Target, sulfur reduction protein DsrE: MFKEDLCLRKTLTIILYRGPYASQRVDVGLAIAEKALERGYGVNIFLYMDAVHAPKKGQMPRYFPNVGEKLRALAEKGARIRACSRCAAARGYVEEDAKDGVYPTSQYVDGVAIVNLRELGDWIKLSDKVIVI

Starting nanobody, numbered sequentially: QWQLVESGGGLVQAGGSLRLSCTASGFYFYVYDFGWYRQTAGNEREWVALIDNNVRKVYADSVKGRFTISRDNAKNTVYLQMNSLKPEDTAVYYCTAIYPYYFLSVKEYWGQGTPVTVSS

Modelled complex:
């Protein structure tokens, strides 16, 4: 009942694996996420490989849209945003062992959590659409 | 370590209003969905309302139009505004935090409950 009521809307999962500011892939992925939210989709964003840099605090791009702030704003609009723990740990973002399935970090904008890659498996199984960018 | 603490319950006349609060600690509040359940003596807990990580709100038919769920991520707090209260709304109200899709299961956490009595 409770879970069934949550799953009434269609869900899109977006997997990002390229870093911010190295290509437009993150920018395209976030634009797709924003439009999907506007159209009533549930939106999941999974950050893999170099994409785990995208939610880092303190980004100050001069001539690019601020990817960190865009991610924070998308989370405020209801996007579920998670980063791969192995990828994040390798890049210095994991600060403690997991607590309740979430790896604490002070280095990410609000609304983004570091989690085990197995959560992506759940998202893929339960989402209506999955895209990789 | 983590806790959900409900407050705002009490005695109110039919037709009146109450605002329940649920403050979460030890959680990454913004990654959780939150809900309210209620339980009357001798019955199973009944779902009342749900709010996802900040936008979607869903209500049981029995409370639609009278109850409003909301969340304030800055205060780590979830609210249930209950208007036009009826004696049948009398129950213990429980706040719950839900982490969906954890290894193909839903991980739920529960508060201790806050009693609400609606007199006729």
């Amino acid at each position: 009942m409770f879970k069934e009521d949550l799953c009434l809307r269609k869900t899109l999962t977006i997997i990002l694996y390229r870093g911010p500011y190295a290509s437009q892939r993150v920018d395209v992925g976030l634009a797709i996420a924003e439009k999907a939210l506007e159209r009533g989709y549930g939106v999941n964003i999974f950050l893999y490989m170099d994409a785990v840099h995208a939610p880092k605090k303190g980004q100050m791009p001069r001539y690019f849209p601020n990817v960190g702030e865009k991610l924070r704003a998308l989370a405020e609009k209801g996007a579920r945003i998670r980063a791969c723990s192995r990828c994040a740990a390798a890049r210095g973002y994991v600060e403690e062992d997991a607590k309740d399935g979430v790896y604490p970090t002070s280095q990410y904008v609000d609304g983004v959590a570091i989690v085990n890659l197995r959560e992506l498996g759940d998202w893929i199984k339960l989402s209506d659409k999955v895209i990789v960018i | 370590q983590w806790q959900l603490v409900e407050s705002g319950g009490g005695l109110v006349q039919a037709g009146g209003s109450l605002r329940l609060s649920c403050t979460a600690s030890g959680f990454y509040f913004y990654v959780y969905d939150f809900g309210w359940y209620r339980q009357t003596a001798g019955n199973e807990r009944e779902w009342v309302a749900l709010i996802d990580n900040n936008v979607r709100k869903v209500y049981a038919d029995s409370v639609k139009g009278r109850f409003t769920i909301s969340r304030d991520n800055a205060k780590n707090t979830v609210y249930l505004q209950m208007n036009s209260l009826k004696p049948e709304d009398t129950a213990v109200y429980y706040c719950t935090a839900i982490y969906p899709y954890y290894f193909l299961s839903v991980k739920e956490y529960w508060g201790q409950g806050t009693p609400v009595t609606v007199s006729s």

All structures and outcomes below were predicted by computation, and none was tested experimentally.

## Variant 1: Tyr28→Asp

In the binder's CDR1, Tyr28 rested against target Val102 and Pro104. Tyr28→Asp made for a worse predicted binder. The variant could not be placed reliably, but a short, charged side chain probably suited this nonpolar patch poorly.

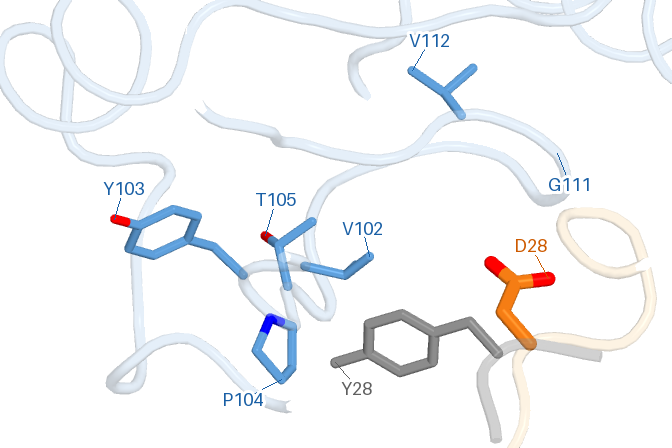
Tyr28→Asp near target Val102 and Pro104, with the old side chain gray, the new one orange and target residues blue. Each close-up shows one of several predicted models, with close polar atoms joined by dashes; the text goes by what most predictions agree on, which may be fewer bonds.

## Variant 2: Tyr32→Arg

Tyr32 in CDR1 hydrogen-bonded to target Asp100. When the binder carried Tyr32→Arg, its predicted affinity fell. No dependable pose emerged, suggesting that a complementary charge could not replace the ring's geometry.

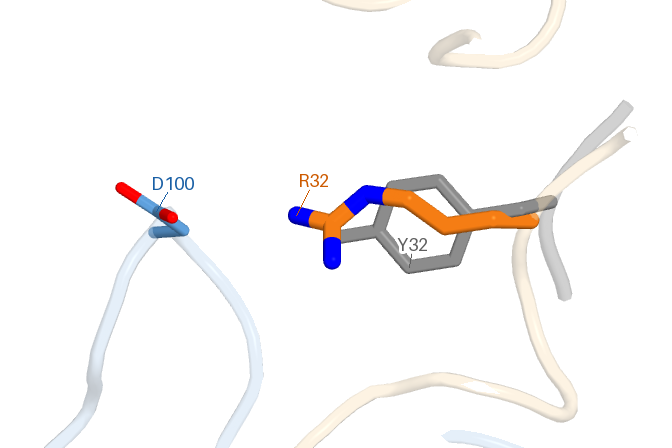
Tyr32→Arg beside target Asp100.

## Variant 3: Tyr102→Phe

Tyr102 in CDR3 lay against target Gly101. Introducing Tyr102→Phe lowered the computed affinity and left the pose uncertain. Only a hydroxyl was removed, and the original contact did not explain its importance.

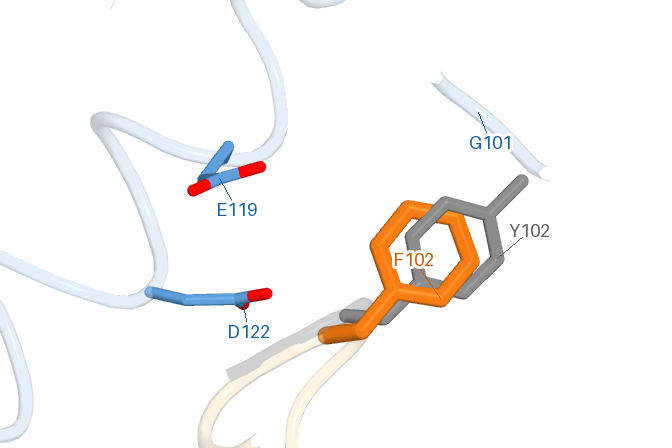
Tyr102→Phe with target Gly101, Glu119 and Asp122.

## Variant 4: Tyr109→Asn

Tyr109→Asn replaced a CDR3 ring that both touched and hydrogen-bonded to target Asp100. The predicted outcome was a decline in binding, with no clear placement. Asparagine may have been too short to keep the bond.

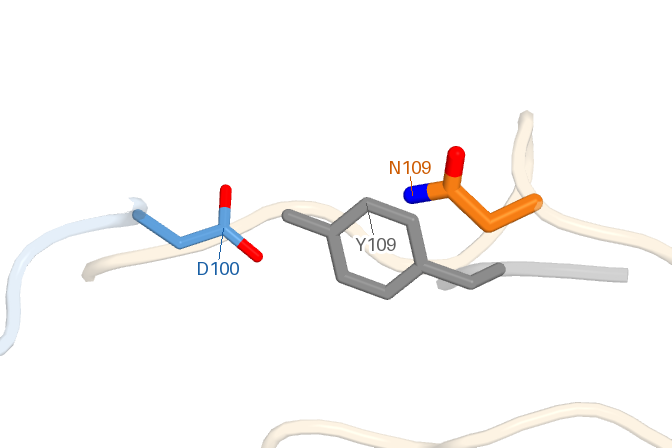
Tyr109→Asn near target Asp100, superimposed on the baseline pose.

## Variant 5: Asn54→Lys

Asn54 in CDR2 hydrogen-bonded to the target backbone at Glu76 and Gly78. Asn54→Lys gave a poorer binder in the prediction. Its contacts were uncertain, but a long, flexible lysine plausibly fitted this helix end less well than a compact amide.

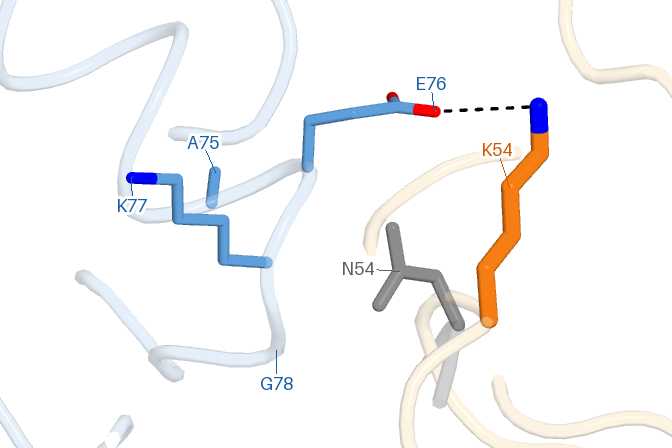
Asn54→Lys with target Glu76, Lys77 and Gly78.

## Variant 6: Tyr30→Ser and Phe103→Ile

Tyr30 in CDR1 touched target Gly111, while Phe103 in CDR3 met target Arg118 and bonded through its backbone to Asp122. With Tyr30→Ser and Phe103→Ile, expected affinity fell and no reliable pose remained. Losing either ring could have been responsible.

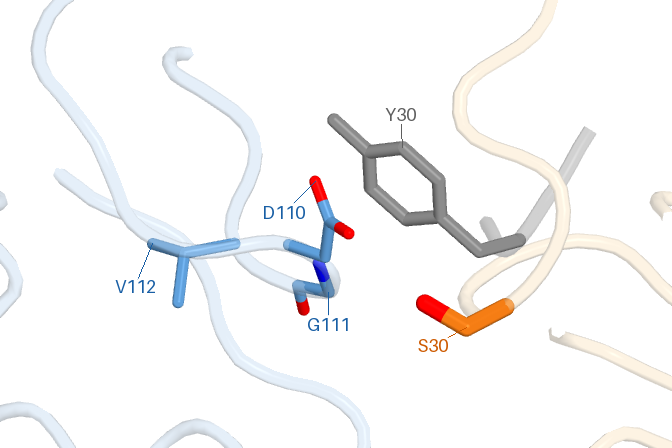
Tyr30→Ser near target Asp110, Gly111 and Val112.

## Variant 7: Arg56→Glu

Arg56 in CDR2 packed against target Leu6 and Arg9, despite sharing the latter's charge. Introducing Arg56→Glu reduced the modelled affinity and left the pose unresolved. Charge alone did not explain this; arginine's packing may have outweighed the repulsion.

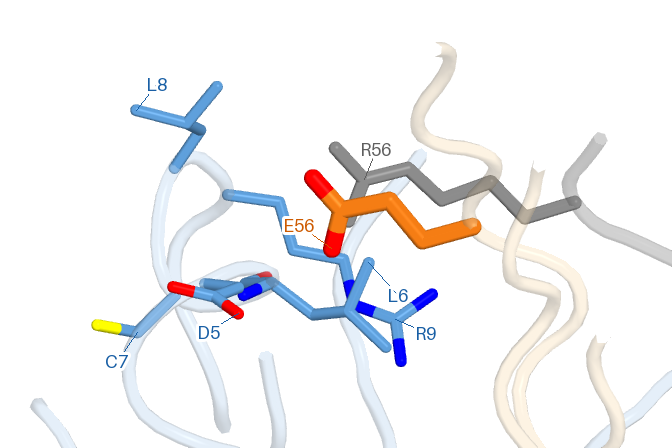
Arg56→Glu beside target Asp5, Leu6 and Arg9.

## Variant 8: Tyr101→Asn

Tyr101→Asn removed a CDR3 ring that leaned on target Trp123 and Leu126. The computed result was weaker binding, without a trustworthy pose. A small polar amide probably could not cover these hydrophobic residues.

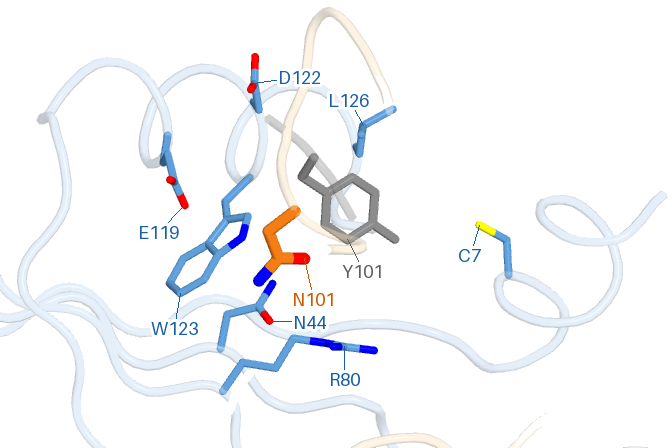
Tyr101→Asn near target Trp123 and Leu126, overlaid on the baseline pose.

## Variant 9: Tyr30→Trp

In the starting design, still the baseline, Tyr30 touched target Gly111. Tyr30→Trp made for a better predicted binder and was carried forward. Tryptophan kept that contact, while binder Pro100 and Glu108 gained contacts with target Arg80 and Met1, respectively. The broader ring may have covered the glycine-containing loop more fully.

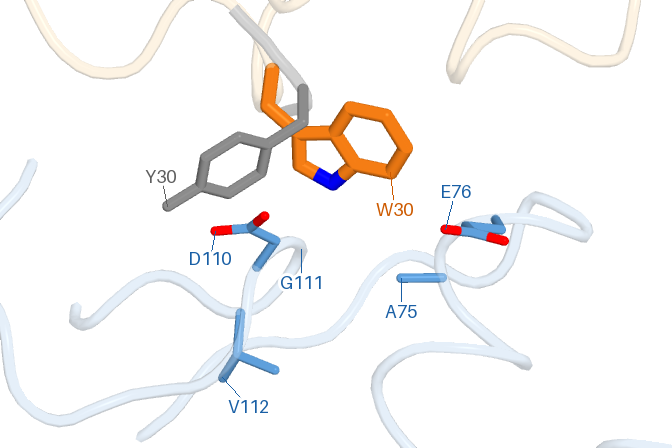
Tyr30→Trp with target Ala75, Glu76, Asp110 and Gly111.

## Variant 10: Phe27→Leu and Tyr102→His

Phe27 in CDR1 touched target Lys99, and binder Tyr102 now had no consistent partner. With Phe27→Leu and Tyr102→His, predicted affinity held roughly steady, and neither was retained. Leucine preserved the Lys99 contact and histidine grazed target Asp122, so both may have been adequate stand-ins.

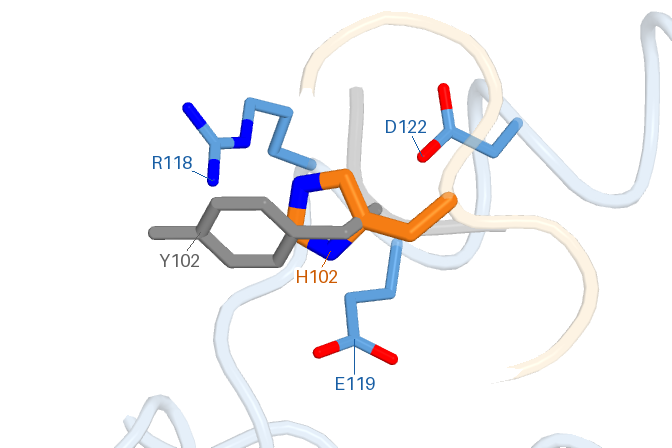
Tyr102→His near target Arg118, Glu119 and Asp122.

## Variant 11: Asn53→Met and Val55→Ser

In CDR2, Asn53 hydrogen-bonded to the target backbone at Gly78 and Ala79, and Val55 lay against target Lys77 and Gly78. Introducing Asn53→Met and Val55→Ser sharply lowered the predicted affinity, leaving no credible pose. Methionine lacked the bonding amide and serine the nonpolar surface, although their effects could not be separated.

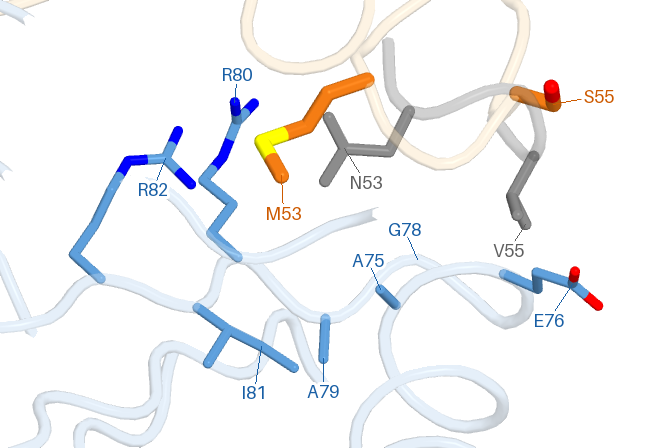
Asn53→Met and Val55→Ser near target Gly78 and Ala79, superimposed on the baseline pose.

## Variant 12: Tyr28→Asp and Leu104→Tyr

Tyr28→Asp removed the ring from target Val102 and Pro104, while Leu104→Tyr enlarged a CDR3 residue touching target Asp122. The outcome was a steep decline in computed binding, with placement uncertain. Asp28 had been harmful alone and probably contributed; the tyrosine's share was unknown.

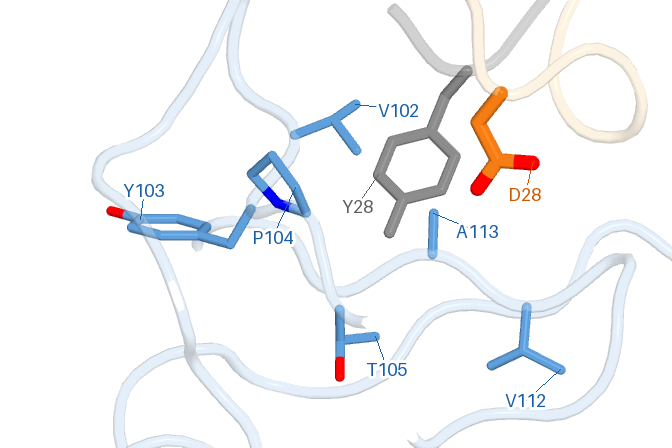
Tyr28→Asp with target Val102, Pro104 and Val112.

## Variant 13: Phe103→Tyr

In the baseline, Phe103 only brushed target Asp122. Phe103→Tyr produced a better predicted binder, which became the baseline. Tyr103 settled against target Arg118, and the backbones of binder Tyr102 and Tyr103 bonded to Asp122, although Pro100 lost its contact with target Arg80. A more polar ring may have seated CDR3 better on this charged helix.

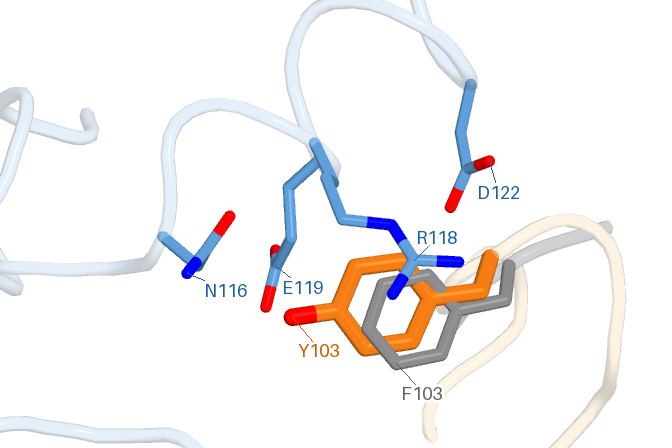
Phe103→Tyr beside target Arg118 and Asp122.

## Variant 14: Tyr103→Phe and Leu104→Ser

Binder Tyr103 met target Arg118, Leu104 covered target Asp122, Lys125 and Leu126, and both backbones bonded to Asp122. When the binder carried Tyr103→Phe and Leu104→Ser, its expected affinity fell. Phenylalanine scarcely reached Asp122, and serine found no lasting partner. Undoing the preceding gain probably hurt, and lost leucine packing may have added to the cost.

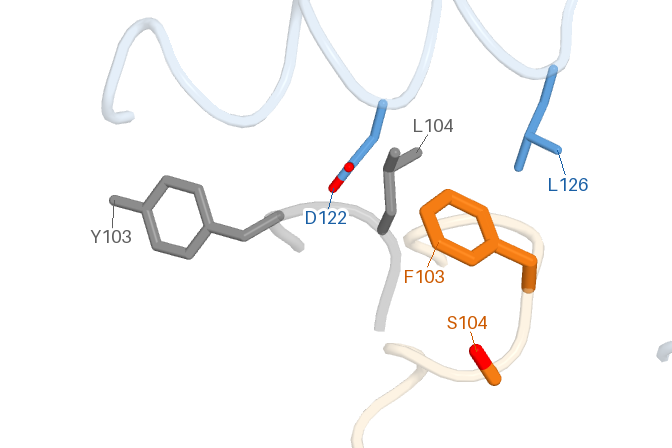
Tyr103→Phe and Leu104→Ser near target Asp122 and Leu126, with the baseline overlaid on the variant's pose.

## Variant 15: Tyr99→Arg

Tyr99 in CDR3 hydrogen-bonded to target Arg82 and Glu119. Introducing Tyr99→Arg kept the predicted affinity about level, and the baseline stood. Arginine formed a salt bridge with Glu119 and bonded to the target backbone at Gly101. However, the binder shifted, and losses including its Asp52 salt bridge to target Arg9 may have cancelled the gains.

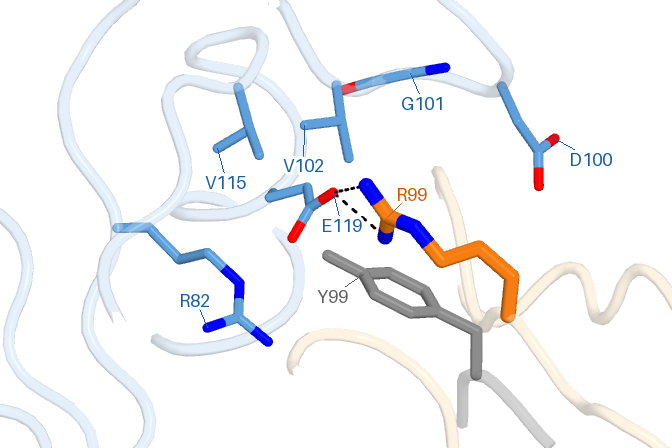
Tyr99→Arg with target Arg82, Gly101 and Glu119.

## Variant 16: Asp52→Val and Tyr99→Arg

Asp52→Val removed the CDR2 salt bridge to target Arg9, while Tyr99→Arg again replaced the partner of target Arg82 and Glu119. The outcome was a large improvement in predicted binding, and both substitutions entered the baseline.

Val52 packed against target Leu6, and Arg99 paired with Glu119 and bonded to the target backbone at Asp100. In the shifted pose, binder Tyr28 gained hydrogen bonds to the backbone of target Gly111 and Val112, while Trp30 left target Val112 and Ala113. Because Arg99 alone had been neutral, valine apparently made the difference, perhaps by replacing a stranded charge with hydrophobic contact. It was not tried without Arg99.

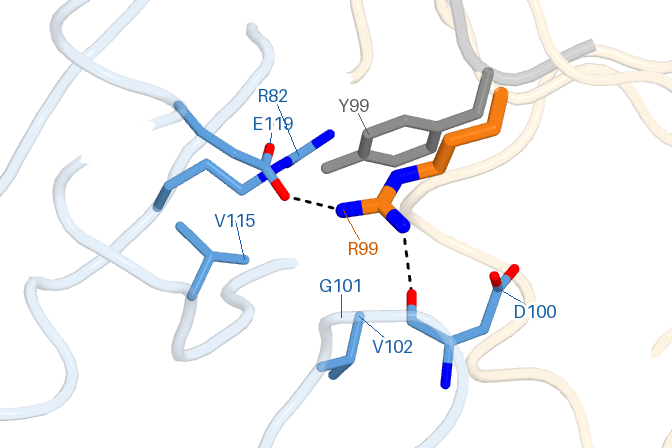
Tyr99→Arg with target Arg82, Asp100 and Glu119.

## Variant 17: Tyr101→Val and Leu104→Met

Binder Tyr101 and Leu104 both touched target Leu126, with Leu104 also reaching Asp122 and Lys125. Together, Tyr101→Val and Leu104→Met made for a worse predicted binder. Methionine kept the Leu126 contact and bonded through its backbone to Asp122, whereas valine merely skimmed target Glu119 and Asp122. The missing ring was a plausible cause, as with Tyr101→Asn, though methionine may have contributed.

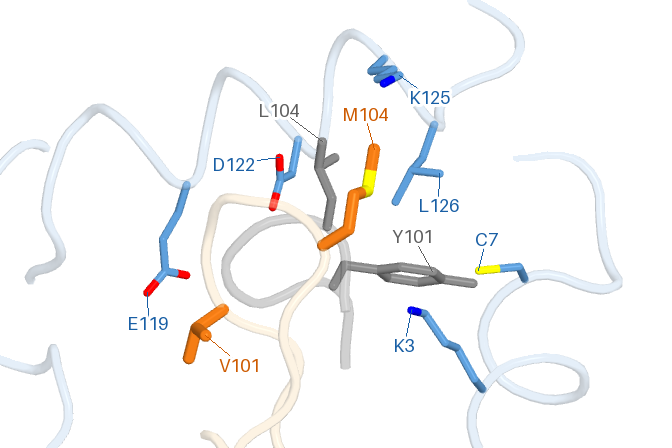
Tyr101→Val and Leu104→Met near target Asp122, Lys125 and Leu126.

## Variant 18: Asp33→Tyr

Asp33 in CDR1 formed a salt bridge with target Arg80. With Asp33→Tyr, modelled affinity fell steeply. Tyrosine still hydrogen-bonded to Arg80, but the pose moved and binder Tyr28 lost its bonds to target Gly111 and Val112. Lost charge pairing and added bulk probably both mattered.

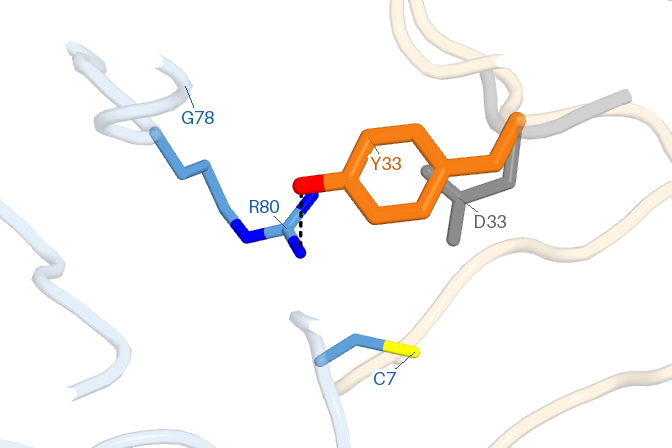
Asp33→Tyr beside target Cys7, Gly78 and Arg80.

## The best design and the target's preferences

Variant 16, carrying Tyr30→Trp, Asp52→Val, Tyr99→Arg and Phe103→Tyr, ranked highest and was predicted to bind far better than the starting nanobody.

Its sequence: QWQLVESGGGLVQAGGSLRLSCTASGFYFWVYDFGWYRQTAGNEREWVALIVNNVRKVYADSVKGRFTISRDNAKNTVYLQMNSLKPEDTAVYYCTAIRPYYYLSVKEYWGQGTPVTVSS

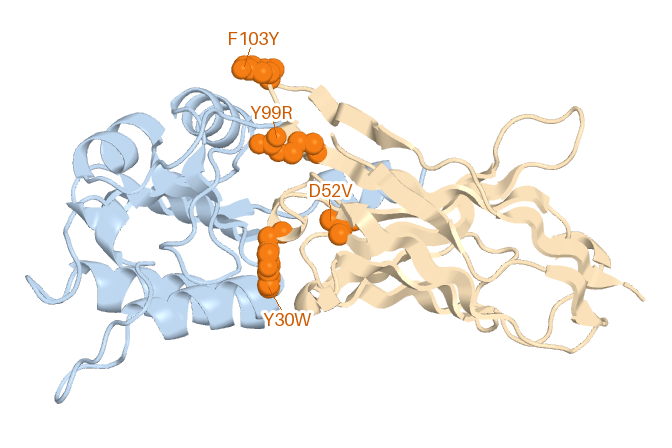
The whole complex, with the target pale blue, the binder pale orange and the substituted side chains as orange spheres.

In CDR1, the predictions favored aromatic rings against the target's loops, with Tyr28 on Val102 and Val112 and Trp30 over Gly111, together with an acidic Asp33 facing target Arg80. Binder Tyr32 and Tyr109 supplied hydrogen bonds to target Asp100. In CDR2, they favored compact amides at 53 and 54 beside the helix end near target Gly78, and nonpolar Val52 on target Leu6, in combination with CDR3 Arg99 opposite target Glu119. Along the target helix from Arg118 to Leu126, the preferred binder residues were Tyr101, Tyr103 and Leu104.

The predictions argued against shrinking the rings at 28, 101 and 109, exchanging Asp33 for a bulky neutral residue, or removing Asn53 and Val55 together. Charge matching alone was an unreliable guide, since both Arg32 and Glu56 looked complementary to the target yet weakened computed binding.